# Mutations in a nanobody designed against a colicin D immunity protein domain

The target is a colicin D immunity protein domain-containing protein from Pseudomonas.

Target sequence: MTIDNLIEHLDRFVSGSNISVQWAKDTETLLDEIEENEGFGKFENLFDELQEKLSLYRPGGGDHLIDEFEMKLFCLRVVSALLEER

Starting nanobody binder, numbered sequentially rather than by an antibody scheme: QVQLQESGGGLVQPGGSLRLSCAASGFSLSREILSWVRQAPGEGREWVSSIIVALSLIYYADSVKGRFTIARDNVKNTLYLLMDSLKSDDTAVYYCARSFEISSPYLLSWGQGTQVTVSS

Computed backbone of the complex, before any changes:
């Protein structure tokens, strides 16, 4: 259920035009909820990497930051990994 | 020897159609996340469409949804972008891009690009 909510949230970002930093903050909050309620379990390394990328995300990018294009590609990798883990 | 080669661009009128091709060599498409990306002069890169090949999942940017279709031909090892109802805002160089594997840090490989110009 909560992983499915994360997948939906990432899918909307990839397809949509809302690239704001607020999206990244909302995603961090969702990950915090997952960690507090159940822990990350087998996805610990994946979600730690996602948290790191979110902390570096800025629309338009910059030195040592990631832009919306890179973030969308990373989100697709996260979605793919979540859907293939069975 | 990994290469991506885009083709099929050109000049079209608004409302027109084009089919872009991305021929891949040196790797199989079957375990890839493949993307179409575009860049207009003086602008940043814009993601257009992706396919997660192993899952047969296809994503489109909202700006092209309903007008563009991604497809692939495993025999020819080729990715396509079918573009319909083209608008002036679609004018850009279009690139095909790849990640290596779903579970690895990706290495983004780009082709040389193909120019699409939508002008009356």
């Amino acid at each position: 259920m909560t992983i499915d909510n994360l997948i939906e949230h990432l899918d909307r970002f990839v397809s949509g035009s809302n690239i704001s930093v607020q999206w990244a903050k909302d995603t961090e909050t969702l990950l915090d909820e997952i960690e507090e309620n159940e822990g990350f379990g087998k996805f610990e390394n994946l979600f730690d990497e996602l948290q790191e990328k979110l902390s570096l995300y800025r629309p338009g990018g910059g030195d040592h930051l990631i832009d919306e294009f890179e973030m969308k590609l990373f989100c697709l990798r996260v979605v793919s990994a979540l859907l293939e883990e069975r | 020897q990994v290469q991506l080669q885009e083709s099929g661009g050109g000049l079209v009128q608004p409302g027109g159609s084009l089919r872009l091709s991305c021929a891949a060599s040196g790797f199989s498409l079957s375990r890839e996340i493949l993307s179409w990306v575009r860049q207009a002069p003086g602008e940043g890169r814009e993601w257009v469409s992706s396919i997660i090949v192993a899952l047969s999942l296809i994503y489109y940017a909202d700006s092209v949804k309903g007008r563009f279709t991604i497809a692939r031909d495993n025999v020819k090892n080729t990715l396509y972008l079918l573009m319909d109802s083209l608008k002036s805002d679609d004018t850009a160089v279009y690139y095909c891009a790849r990640s290596f594997e779903i579970s690895s840090p990706y290495l983004l490989s780009w082709g040389q690009g193909t120019q699409v110009t939508v002008s009356s």

All structures and mutation effects described here come from computational prediction, not from measurement.

## 1. Glu101 to Asp

Binder Glu101, in CDR3, grazes target Arg77 and is shortened to Asp. Predicted binding is essentially unchanged, so the starting sequence remains the working design. Asp keeps the negative charge and the same marginal contact.

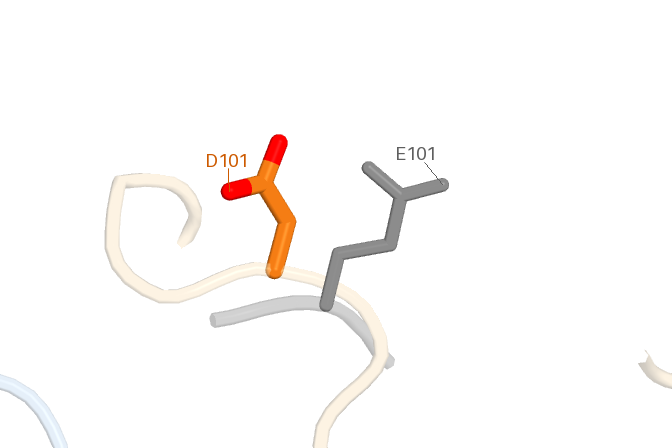
Glu101 to Asp, with the old side chain gray and the new one orange; target residues, blue in other close-ups, are too distant to appear. These views use one predicted model apiece and draw its polar contacts as dashes; the discussion ignores those that don't recur across predictions.

## 2. Tyr106 to Asp

Tyr106 in CDR3, which rests against target Arg77, becomes Asp. The mutation is predicted to leave binding about the same and is not kept. Asp106 has no consistent partner, suggesting that the ring contributes little at this stage.

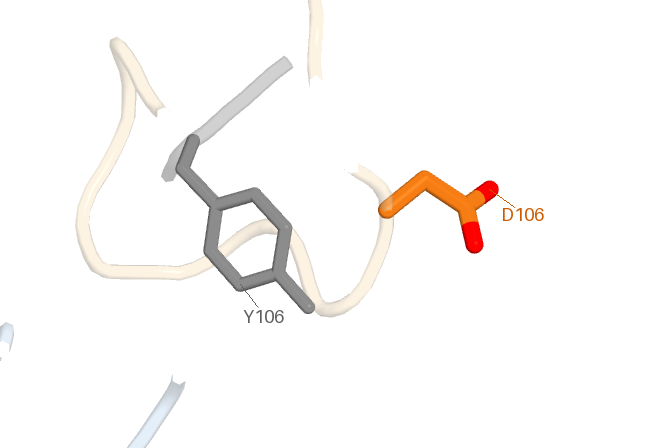
Tyr106 to Asp, with the old binder overlaid on the new pose and no target residue in range.

## 3. Ser104 to Gly and Pro105 to Ala

In CDR3, Gly replaces Ser104, which has a backbone hydrogen bond with target Arg77, and Ala replaces Pro105, which brushes the same residue. The pair is predicted to weaken binding and is dropped. The binder can no longer be placed reliably, perhaps because both mutations make the loop more flexible.

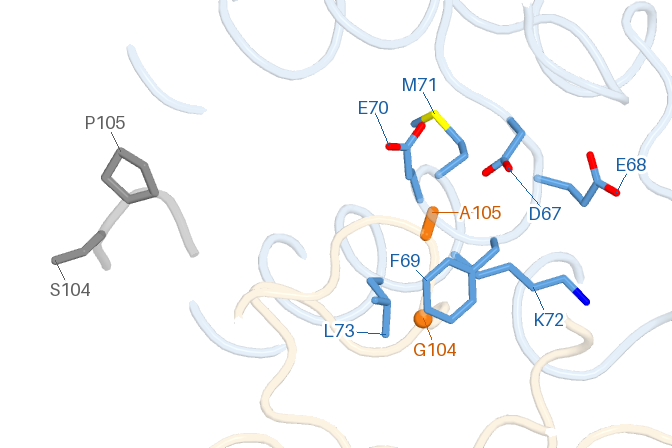
Ser104 to Gly and Pro105 to Ala, overlaid on the earlier pose, with target residues Asp67 through Leu73.

## 4. Pro105 to Arg

Pro105, in slight contact with target Arg77, changes to Arg. This is predicted to strengthen binding, and Arg105 enters the working design. It forms no persistent target contact, so direct interactions do not explain the gain.

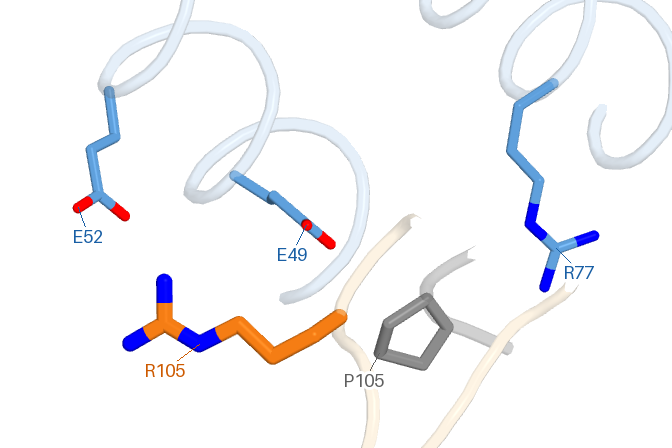
Pro105 to Arg, with target Glu49, Glu52 and Arg77.

## 5. Ile33 to Val and Glu101 to Leu

Ile33 in CDR1, packed against target Leu76 and Arg77, becomes Val. Glu101, which now forms a salt bridge with target Arg77, becomes Leu. Weaker binding is predicted, and neither is retained. The binding geometry is uncertain; reduced packing, loss of the charge pair, or both could be responsible.

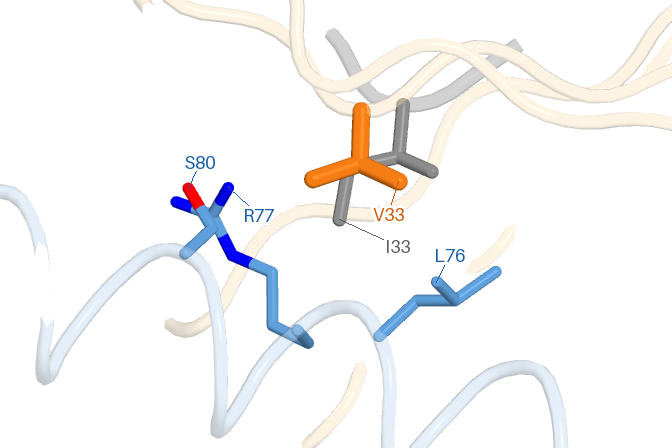
Ile33 to Val, with target Leu76, Arg77 and Ser80.

## 6. Ile33 to Trp and Tyr59 to Phe

Trp replaces Ile33 beside target Leu76 and Arg77. Phe replaces CDR2 Tyr59, which hydrogen-bonds to target Asp11 and lies against both it and target Leu76. Together they are predicted to weaken binding greatly and are discarded. No dependable arrangement of the complex emerges. Trp may be too bulky, and Phe lacks the hydrogen-bonding hydroxyl, but their effects cannot be separated.

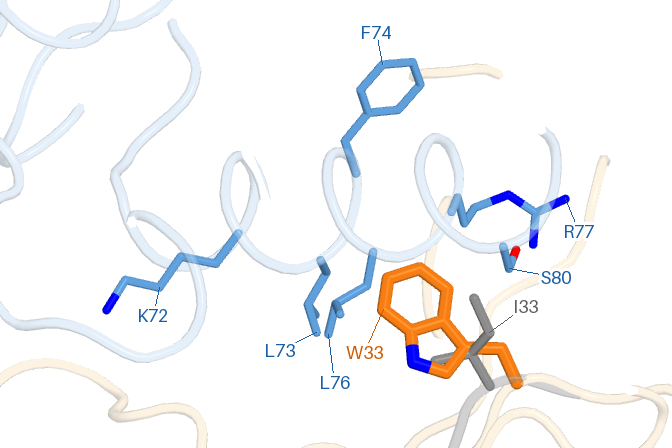
Ile33 to Trp, with target residues including Leu73, Leu76, Arg77 and Ser80.

## 7. Glu32 to Asp and Ser99 to Leu

Glu32 in CDR1 becomes Asp and Ser99 in CDR3 becomes Leu; neither original residue consistently meets the target. The combination is predicted to strengthen binding, and both join the working design. Asp32 remains unengaged, Leu99 just reaches target Leu73 and Arg77, and binder Tyr106 loses a contact with target Phe74. Added nonpolar surface may help, although such light contacts do not establish the cause.

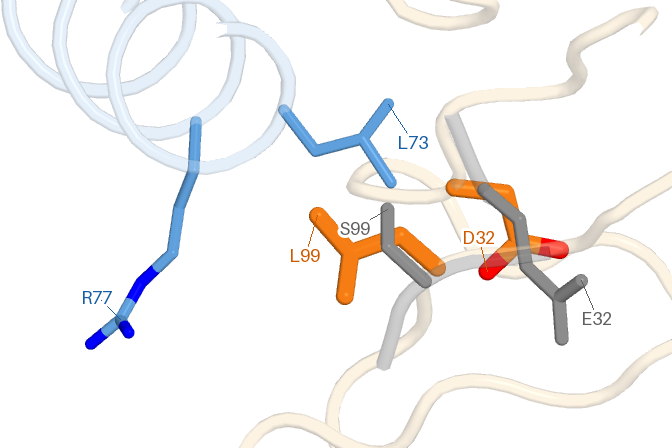
Ser99 to Leu and Glu32 to Asp, with target Leu73 and Arg77.

## 8. Ile33 to Val and Ile52 to Leu

Ile33, on target Leu76 and Arg77, becomes Val, while CDR2 Ile52, on target Ser80, becomes Leu. Predicted binding weakens sharply, and the working design stands. Val33 keeps both partners and Leu52 adds target Leu76. Binder Tyr106 regains target Phe74, but binder Tyr60 loses its backbone hydrogen bond with target Ser15, and binder Leu108 and Trp110 leave target Leu73 and Phe69, respectively. These scattered changes suggest that the binder shifts.

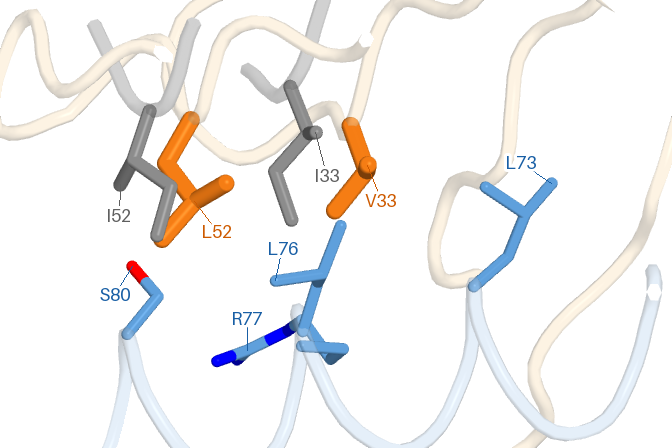
Ile33 to Val and Ile52 to Leu, with target Leu73, Leu76, Arg77 and Ser80.

## 9. Ile33 to Val

This design changes only Ile33, against target Leu76 and Arg77, to Val. That alone is predicted to weaken binding greatly, so Ile stays. The local contacts survive, and binder Leu99 and Tyr106 settle against target Arg77 and Phe74, respectively. However, binder Trp47 leaves target Leu76, and binder Tyr60 again loses its bond with target Ser15. The extra carbon of Ile may help seat the binder on the helix.

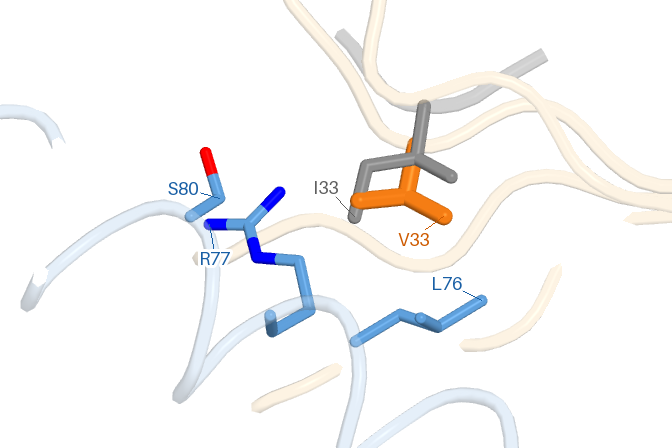
Ile33 to Val, with target Leu76, Arg77 and Ser80.

## 10. Leu55 to Tyr and Tyr106 to Gln

Leu55 in CDR2, against target Leu83 and Glu84, becomes Tyr, and Tyr106, against target Arg77, becomes Gln. Much weaker binding is predicted, and both are set aside. Tyr55 touches target Leu83 and hydrogen-bonds to the backbone there and at Glu84, while Gln106 meets target Phe74 and Arg77. Framework losses may outweigh these additions: binder Arg45 loses its salt bridge with target Asp67, and binder Trp47 leaves target Leu76.

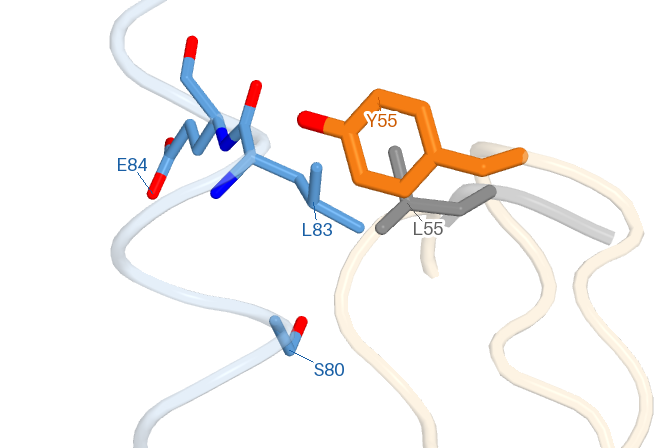
Leu55 to Tyr, with target Ser80, Leu83 and Glu84.

## 11. Leu57 to Tyr and Tyr59 to Asp

In CDR2, Tyr replaces Leu57, which skims target Leu83, and Asp replaces Tyr59, the partner of target Asp11 and Leu76. The mutations are predicted to weaken binding and are not adopted. Tyr57 takes over the hydrogen bond to target Asp11 and rests on target Leu83, but Asp59 brings a like charge near that aspartate, probably causing repulsion. Despite some new packing elsewhere, binder Arg45, Trp47 and Tyr60 lose interactions with target Asp67, Phe69 and Ser15, respectively.

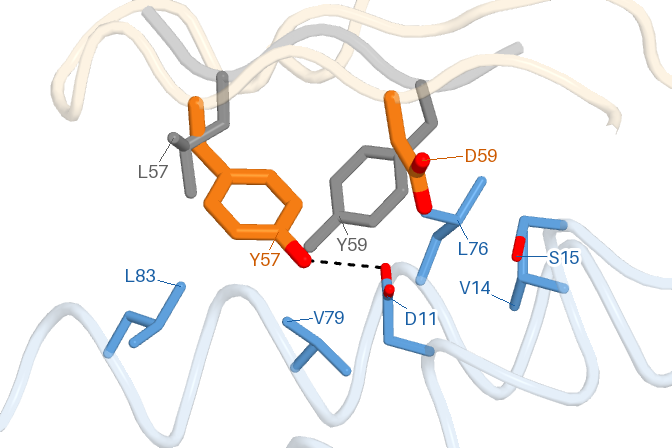
Tyr59 to Asp and Leu57 to Tyr, with target residues including Asp11, Leu76 and Leu83.

## 12. Tyr59 to Thr and Tyr106 to Phe

Tyr59, contacting target Asp11 and Leu76, becomes Thr, and Tyr106, on target Arg77, becomes Phe. The pair is predicted to weaken binding markedly and is rejected. Phe106 preserves its contact, whereas Thr59 scarcely reaches either partner and loses the hydrogen bond. Shortening position 59 is the likelier cause, though it is not tested alone.

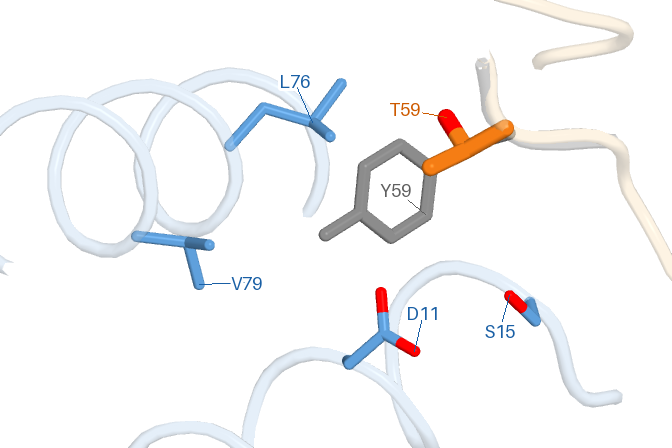
Tyr59 to Thr, with target Asp11, Ser15, Leu76 and Val79.

## 13. Val53 to Pro

Val53 in CDR2 has no regular target contact and is changed to Pro. Predicted binding weakens, so Val is kept. Pro53 is also unengaged, and binder Leu55 gains contact with target Ser80. The contacts do not explain the loss; proline may distort the loop backbone.

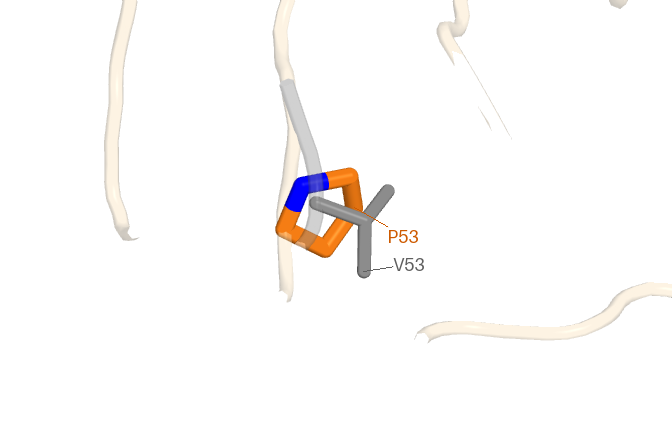
Val53 to Pro, with no target residue near enough to show.

## 14. Ile52 to Leu and Tyr106 to Phe

Leu replaces Ile52, on target Ser80, and Phe replaces Tyr106, on target Arg77. Stronger binding is predicted, and this becomes the working design. Leu52 spans target Leu76 and Ser80, while Phe106 stays against target Arg77. Leucine's branching may fit the helix better, but neither mutation is isolated. Their earlier appearances in designs 8 and 12 were probably dominated by the accompanying mutations.

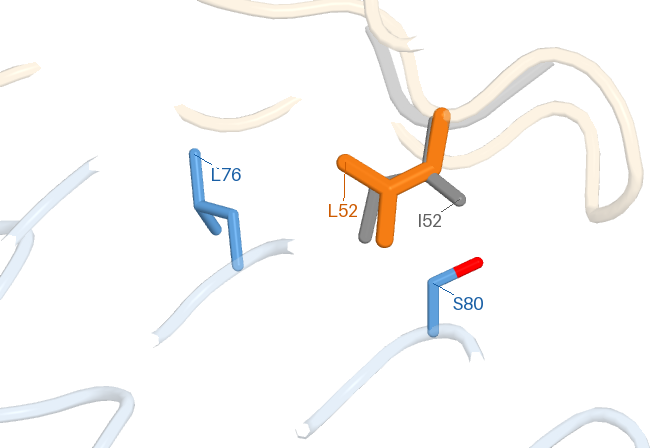
Ile52 to Leu, with target Leu76 and Ser80.

## 15. Arg31 to Ser and Ile33 to Val

Arg31 in CDR1, salt-bridged to target Glu84 but near the like-charged target Arg77, becomes Ser. Ile33, on target Leu76 and Arg77, becomes Val. This is predicted to weaken binding greatly, and neither is kept. Ser31 only grazes target Arg77, and Val33 no longer packs against it. Binder Trp47 and Phe106 gain contacts, but binder Leu108 leaves target Leu73. Given design 9, Val33 is the likely cause.

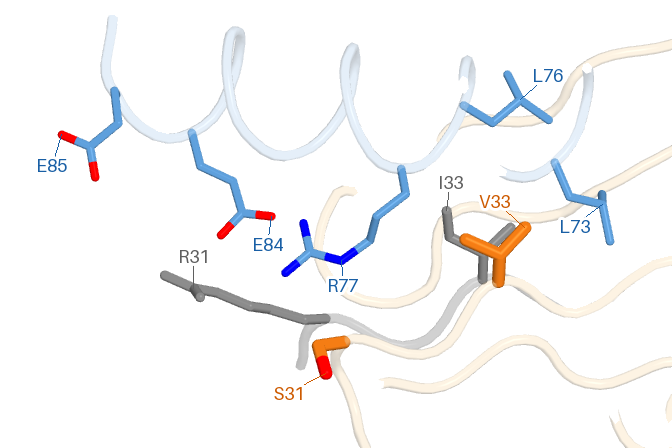
Ile33 to Val and Arg31 to Ser, with target residues including Leu76, Arg77 and Glu84.

## 16. Glu101 to Leu

Glu101, which has no stable target contact in the current working design, becomes Leu. The mutation is predicted to weaken binding and is dropped. Leu101 only brushes target Arg77, so the contacts offer little explanation. Glu may provide a longer-range attraction to that arginine, consistent with the tolerance of Asp in design 1.

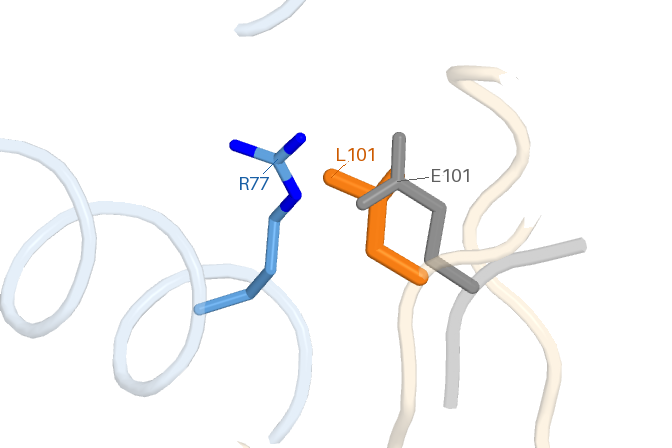
Glu101 to Leu, with target Arg77.

## 17. Arg31 to Ser

Arg31, paired with target Glu84 and close to target Arg77, changes to Ser on its own. Predicted binding holds about level, and the working design keeps Arg. Ser31 has no lasting contact, and binder Ala54 leaves target Glu84. Lost attraction and relieved repulsion may cancel, and the result further implicates Val33 in design 15.

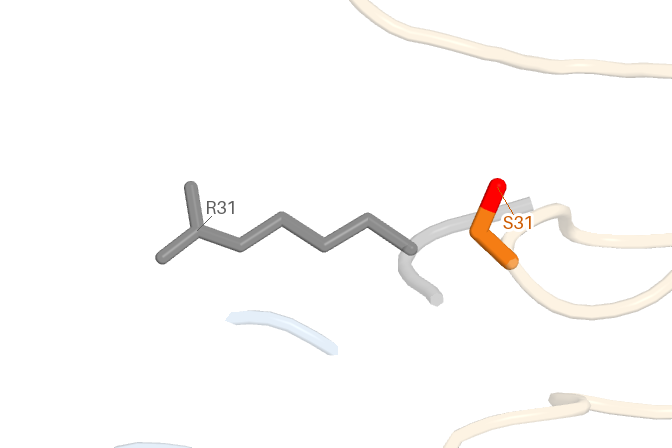
Arg31 to Ser, with the old binder overlaid on the new pose and no target residue in range.

## Final design and what the predictions favor

The best is design 14, carrying Glu32 to Asp, Ile52 to Leu, Ser99 to Leu, Pro105 to Arg and Tyr106 to Phe. It is predicted to bind far more strongly than the starting nanobody, with moderate confidence in the modelled interface.

Final sequence: QVQLQESGGGLVQPGGSLRLSCAASGFSLSRDILSWVRQAPGEGREWVSSILVALSLIYYADSVKGRFTIARDNVKNTLYLLMDSLKSDDTAVYYCARLFEISSRFLLSWGQGTQVTVSS

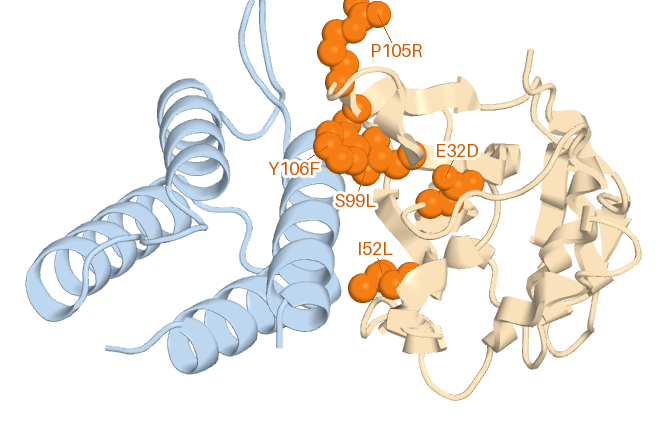
The final complex, with the target pale blue, the binder pale orange and side chains that differ from the start as orange spheres.

The predictions favor closely fitted aliphatic side chains along the target helix bearing Leu76, Arg77, Ser80 and Leu83, supplied by binder Ile33, Leu52 and Leu55. Ile33 has the clearest support. At binder position 59 they favor Tyr, whose ring reaches target Leu76 while its hydroxyl can bond to target Asp11. The framework completes this surface, with Val37 and Arg45 on target Phe69, Arg45 paired with target Asp67, Trp47 on target Val14 and Leu76, and Tyr60 and Asp62 making backbone hydrogen bonds with target Ser15.

In CDR3, the favored design places Phe106 against target Arg77 and Leu108 against target Phe69 and Leu73. An acidic residue at binder position 101 and Arg at 105 are also favored despite lacking persistent contacts, whereas the salt bridge from binder Arg31 appears dispensable.

The predictions argue against Val at binder position 33, Pro at 53 and Leu at 101. On evidence from paired mutations only, they also disfavor large aromatics at 33 or 55, replacement of Tyr59, and Gly104 with Ala105. New local contacts do not ensure stronger predicted binding, particularly when framework contacts are lost in exchange.